A phenylalanine on a loop of the target stood out at this site, where both helices of the starting binder reached it. The target was a VOC domain-containing protein from a Euryarchaeota archaeon, possibly a single domain of it, and the binder was a 71-residue minibinder. All structures and binding effects here were computed, and however plausible, none was measured.

Target sequence: MAAPLGRLGYLYVGTADFKRDLEYYTQVLGATVLWNYNEFGANVAGLRLSEGPQYLLADHRPAPSCLPLFEVKDLKAAAKDLRARGWKPEGRSVEIPPGPCYVFKDPSGNPLGIFENARPGLVAEAFGGVRRRGKKR

Starting binder: NKKEKELKKKIKELRKEIKIVKKELKYVEKKIKKNNDDDLKKLKKIIKIILRILYRKLFYVQRILFGYLFN

Co-folded model of the target and the binder:
Amino acid sequence: MAAPLGRLGYLYVGTADFKRDLEYYTQVLGATVLWNYNEFGANVAGLRLSEGPQYLLADHRPAPSCLPLFEVKDLKAAAKDLRARGWKPEGRSVEIPPGPCYVFKDPSGNPLGIFENARPGLVAEAFGGVRRRGKKR
Amino acid sequence: NKKEKELKKKIKELRKEIKIVKKELKYVEKKIKKNNDDDLKKLKKIIKIILRILYRKLFYVQRILFGYLFN
């Protein structure tokens, strides 16, 4: 059996003070802000720290907390295989920008997610203008 | 809960709007193939901008909903 999880695509990180912590990520850690949004009682920012996952800094998440989201090639197939091994998701799949996603917990209660990139390129196209025209580097 | 219901309703609205705008884009693209009209090309660009804005809103709302669902 091959490992069912692929790349680490996103990492949700809770913050107790969105403005303070966003400044820490950008000013101290050198993160690039890809987007940020404030509506429905929440602030969320997409950050690029390195060649890893997109960080999702969010003030409607517990602080501290971390929720990794791993890409899989075929979510239905991965879920079937994982269930045969004793895996149980927390509820039904939900849609995130790249595609459907399941969230679950390990035996210690740490949350994780798996998702499928069902619409390749759509997210990148939607945010094309946000990538700073002229590529500053 | 009430916040989740509101967000799911907003997502449904955005998906409907996106579907309508995508149909308009397809129609304009078809007309451009018949007539290589500069005004239609300008309209196509405007429709694409609207579509991009709608997808960004959809994606932001999805990220917010996800955060509330698994808090």

The binder's first helix met that loop residue, Phe40. Its second helix lay across the target's largely aromatic and aliphatic strands and reached the helix running from Leu122 to Phe127. Each round tested one mutation against the parent, the best design up to that point.

## Round 1: position 64

The modeled complex suggested that isoleucine 64 to serine greatly loosened binding. In the parent, this second-helix residue packed against the target's Tyr37, Glu39 and Phe40, and its backbone hydrogen-bonded to His60. The variant could not be placed on the target with confidence. Small, polar serine probably could not fill the space that isoleucine fitted, and the mutation was dropped.

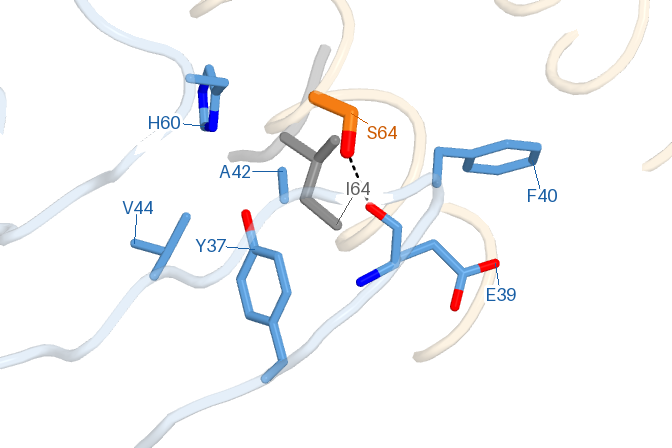
Isoleucine 64 to serine, with the old side chain in gray, the new one in orange, and target residues including Tyr37, Glu39, Phe40 and His60 in blue. Here and below, any dashes link polar atoms that lie close in one sampled model; only those that persist from model to model count as bonds in the text.

## Round 2: position 59

Per the model, phenylalanine 59 to proline probably impaired recognition severely. From the second helix, the ring had lain against the target's Pro97, Leu122, Val123, Ala126 and Phe127. No reliable pose emerged for the variant. Proline removes that broad nonpolar surface and also tends to break helices, so either effect could have been responsible. The parent kept Phe59.

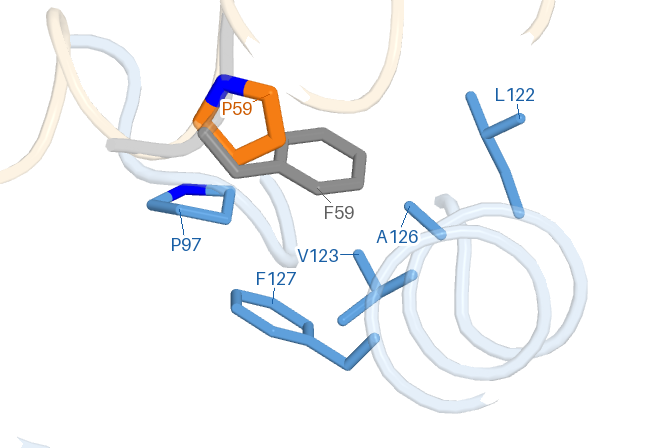
Phenylalanine 59 to proline, beside the target's Pro97, Leu122, Val123, Ala126 and Phe127.

## Round 3: position 7

With leucine 7 to isoleucine, the binder was predicted to bind more avidly. Both side chains packed from the first helix onto the target's Phe40. Elsewhere, the binder's Val61 gained contact with Phe40, while its Phe66 lost contact with Cys101. Isoleucine branches closer to the backbone, which may have settled the two helices better around the Phe40 ring. This variant became the parent.

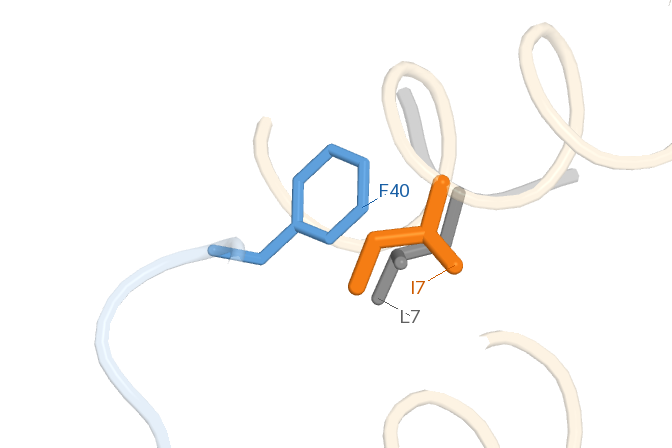
Leucine 7 to isoleucine, next to the target's Phe40.

## Round 4: position 61

The valine 61 to lysine variant was predicted to associate less readily than the parent. Lysine kept valine's contact with the target's Phe40 and added a salt bridge to Glu39. However, the binder's Lys10 left Phe40, and its Tyr68 lost a hydrogen bond to the Gly41 backbone. New contacts with the target's Glu95 and Cys101 evidently did not compensate. Surface salt bridges often yield little, because both charges must shed water. Valine stayed.

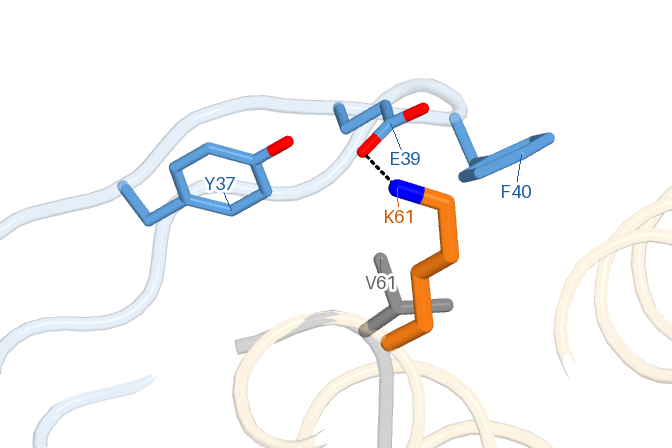
Valine 61 to lysine, with the target's Tyr37, Glu39 and Phe40.

## Round 5: position 15

There was reason to expect that arginine 15 to threonine made binding neither stronger nor weaker. The first-helix arginine only grazed the target's Glu95, and threonine made no lasting contact. The binder's Leu69 also slipped off Val94. The arginine's charge apparently contributed little from so marginal a position, and the parent was retained.

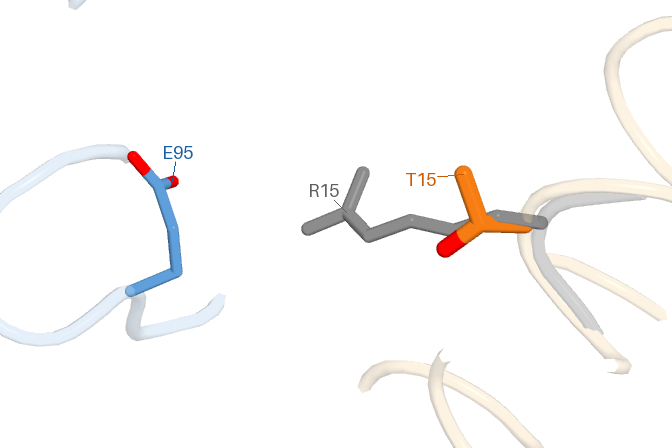
Arginine 15 to threonine, near the target's Glu95.

## Round 6: position 64

The modeling suggested that isoleucine 64 to tryptophan loosened binding drastically. In place of isoleucine's packing on the target's Tyr37, Glu39 and Phe40, there was no trustworthy pose to inspect. Since serine had fared similarly, this spot seemed to need a nonpolar side chain of moderate size, with the indole ring probably too bulky. Ile64 was kept.

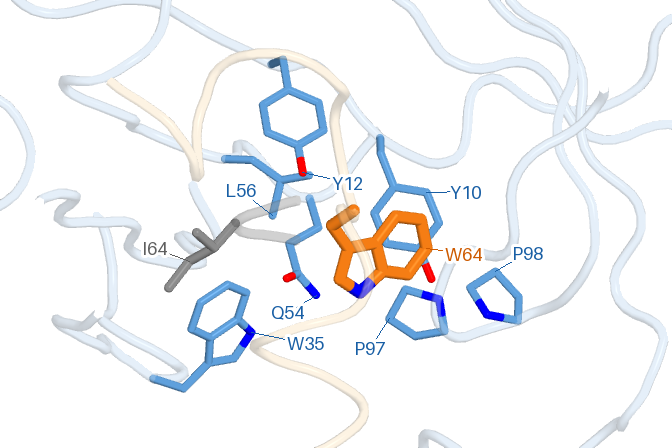
Isoleucine 64 to tryptophan, laid onto the parent's pose, with target residues including Tyr10, Tyr12, Trp35, Leu56 and Pro97.

## Round 7: position 63

According to the model, arginine 63 to tryptophan probably enhanced recognition. The second-helix arginine had packed against the target's Tyr10, Trp35, Leu56 and Pro97, with a backbone hydrogen bond to Tyr12. Tryptophan preserved all of this and added packing on Tyr12, Leu69 and Ile96. Nearby, the binder's Ile64 gained Ala42 and its Gln62 lost Ile96. A neutral aromatic ring likely suited this hydrophobic pocket better than a partly buried charge. The variant, carrying Ile7 and Trp63, became the parent.

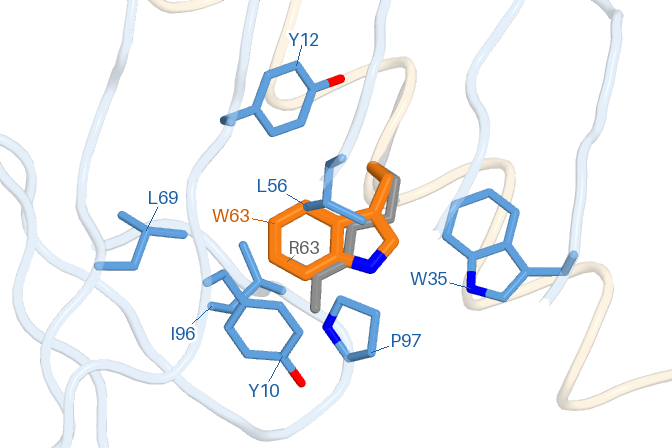
Arginine 63 to tryptophan, among the target's Tyr10, Tyr12, Trp35, Leu56, Leu69, Ile96 and Pro97.

## Round 8: position 44

With lysine 44 to glutamate, the binder was expected to bind much as before. Neither residue made steady contact with the target from this part of the second helix, which probably explains why reversing the charge mattered so little. The mutation was not kept.

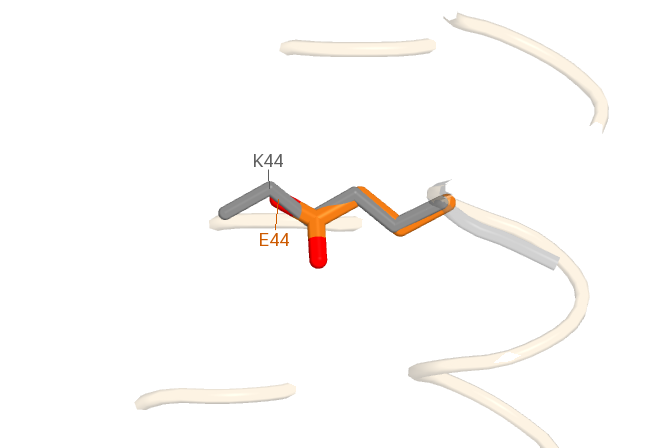
Lysine 44 to glutamate, with no target residue close enough to draw.

## Round 9: position 52

The arginine 52 to glutamine variant was predicted to associate about as readily as the parent. Both second-helix side chains rested on the target's Ala126, so the contact apparently needed no positive charge. The binder's Tyr55 gained Glu125 and Ala126 as its Phe59 lost Ala126, and its Lys3 hydrogen-bonded to the Phe40 backbone. Arginine remained.

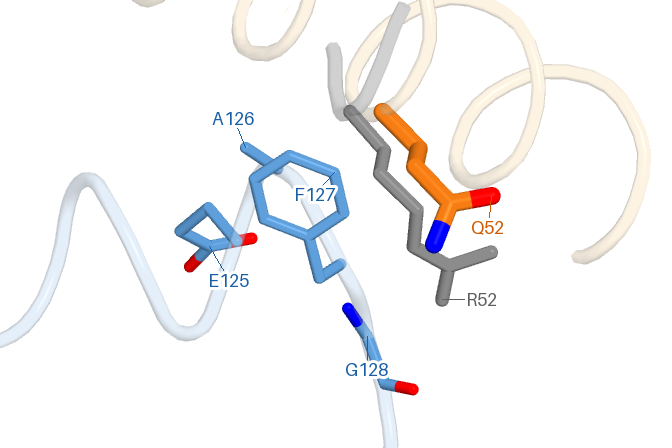
Arginine 52 to glutamine, alongside the target's Glu125, Ala126, Phe127 and Gly128.

## Round 10: position 61

Valine 61 to lysine, now made alongside Trp63, was expected to leave binding about unchanged. Lysine again kept the packing on the target's Phe40 and paired with Glu39. This time the binder's Lys3 hydrogen-bonded to the Phe40 backbone and its Gln62 regained Ile96, while its Ile64 lost Ala42. The mutation's cost seemed to depend on its surroundings, but in neither parent did the salt bridge bring a predicted gain. Valine stayed.

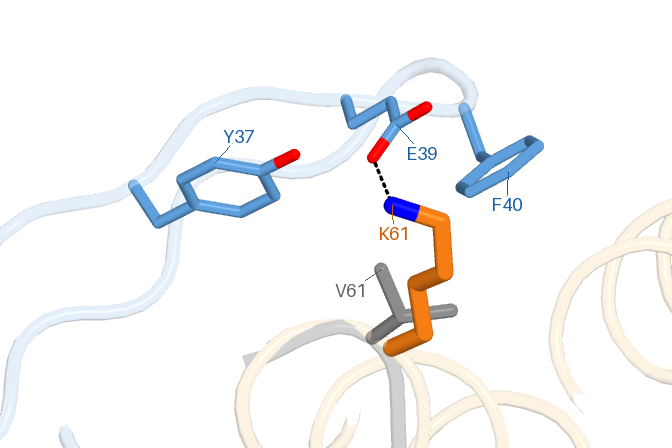
Valine 61 to lysine in the Trp63 parent, with the target's Tyr37, Glu39 and Phe40.

## Round 11: position 51

The modeled complex indicated that leucine 51 to asparagine did not appreciably change binding. This second-helix position had no persistent target contact before or after, so swapping a nonpolar side chain for a polar one presumably cost the interface nothing. The parent stood.

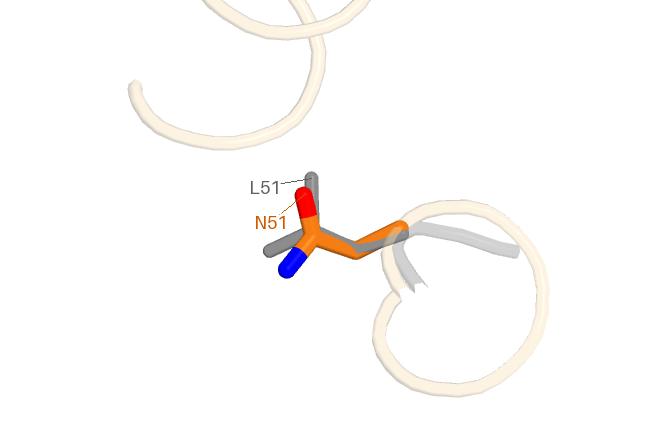
Leucine 51 to asparagine, with no target residue near enough to show.

## Round 12: position 45

Per the model, lysine 45 to tyrosine probably left recognition intact. Neither side chain held a contact with the target, although farther along the second helix Arg52 picked up the target's Gly129. An aromatic ring seemed to offer little without a surface to lie against, and it was not adopted.

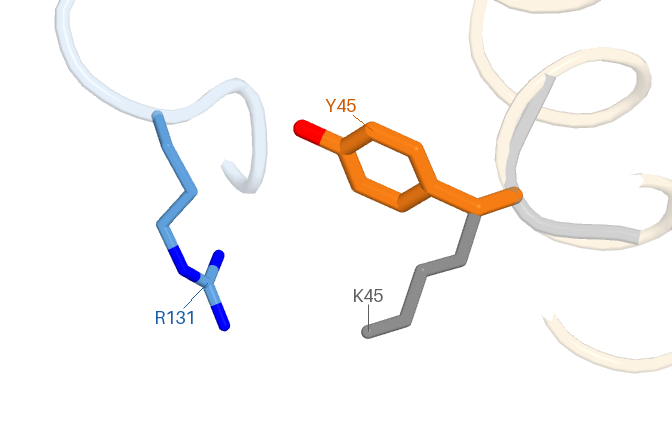
Lysine 45 to tyrosine, near the target's Arg131.

## Round 13: position 8

With lysine 8 to glutamate, the binder was predicted to hold the target about as well as before. Unlike its first-helix neighbor Ile7, this residue had no stable target contact in either form, so its charge was probably unimportant to the interface. Lysine was retained.

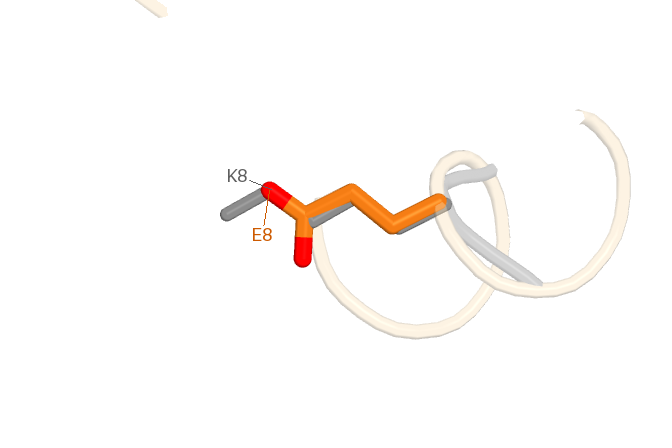
Lysine 8 to glutamate, with no target residue within drawing range.

## Round 14: position 66

The phenylalanine 66 to leucine variant was computed to associate roughly as readily as the parent. Late in the second helix, phenylalanine had packed against the target's Tyr12, Leu67, Leu69, Val94, Ile96, Cys101 and Val103. Leucine kept only Tyr12 and Ile96, while the binder's Gln62 gained Glu95 and Ile96. The contacts did not explain why losing so much packing cost so little. The parent kept Phe66.

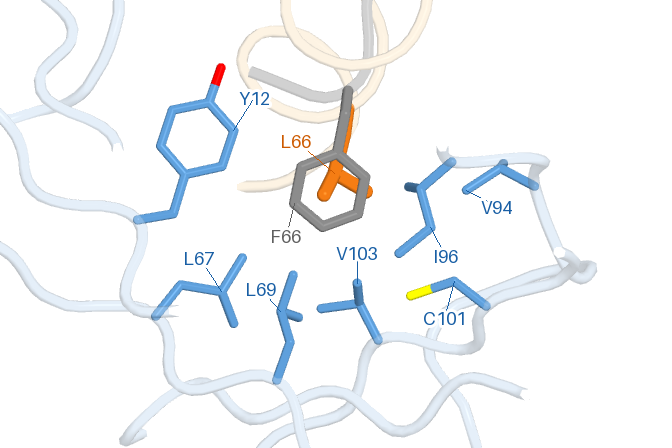
Phenylalanine 66 to leucine, among the target's Tyr12, Leu67, Leu69, Val94, Ile96, Cys101 and Val103.

## Round 15: position 63

There was reason to expect that tryptophan 63 to phenylalanine neither strengthened nor weakened binding. The smaller ring gave up the target's Trp35 and Leu69 but kept Tyr10, Tyr12, Leu56, Ile96 and Pro97, along with the backbone hydrogen bond. At the target's helix, the binder's Tyr55 and Leu58 gained contacts while its Phe59 lost Ala126. The pocket appeared to accept either neutral aromatic ring. Tryptophan stayed.

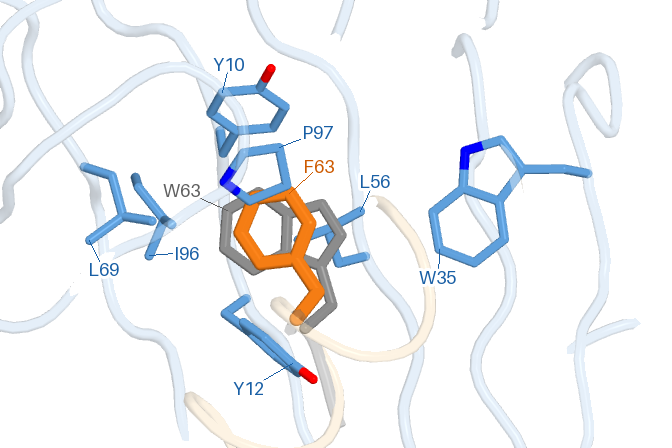
Tryptophan 63 to phenylalanine, with the target's Tyr10, Tyr12, Trp35, Leu56, Leu69, Ile96 and Pro97.

## Round 16: position 6

The modeled complex suggested that glutamate 6 to leucine left binding essentially unchanged. Both packed from the first helix onto the target's Phe40, and contacts at the target's helix shifted as in the previous round. Glutamate's nonpolar stem may already have supplied what the ring needed from this side. The mutation was not carried forward.

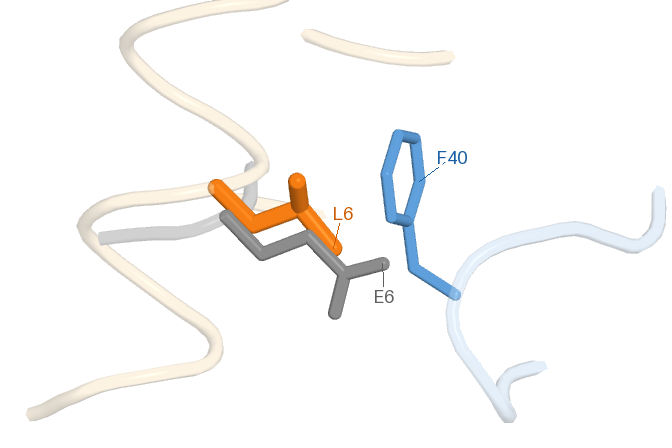
Glutamate 6 to leucine, next to the target's Phe40.

## The final design

The best design came from round 7 and differed from the start by leucine 7 to isoleucine and arginine 63 to tryptophan. It was predicted to bind better than the starting binder, with a confidently modeled interface.

Final binder: NKKEKEIKKKIKELRKEIKIVKKELKYVEKKIKKNNDDDLKKLKKIIKIILRILYRKLFYVQWILFGYLFN

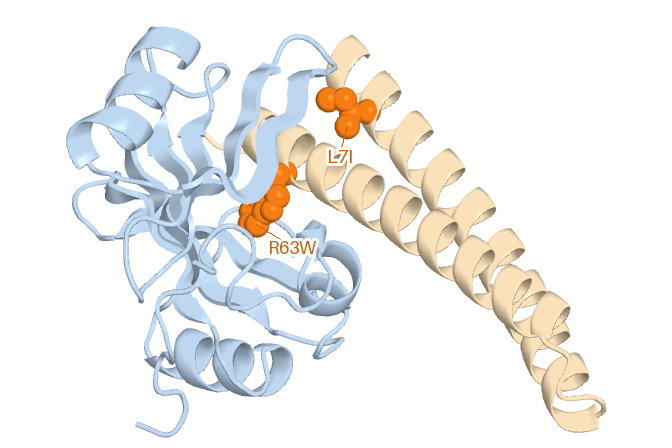
The whole final complex, with the target in pale blue, the binder in pale orange, and side chains that differ from the start as orange spheres.

The predictions favored well-fitted nonpolar packing from the binder's second helix. Position 63 did best with a neutral aromatic, tryptophan or phenylalanine, in the pocket lined by the target's Tyr10, Tyr12, Leu56, Ile96 and Pro97. Position 64 favored isoleucine against the target's Tyr37, Glu39 and Phe40, and Phe59 was worth keeping against the target's helix, although only proline was tested there. Around the target's Phe40, the model preferred isoleucine to leucine at binder position 7, with valine sufficient at 61. Position 66 accepted either phenylalanine or leucine.

The predictions argued against a much smaller polar residue or a much bulkier one at 64, proline at 59, and arginine at 63. They offered no reward for a lysine at 61 pairing with the target's Glu39, or for the changes tried at peripheral binder positions 6, 8, 15, 44, 45, 51 and 52.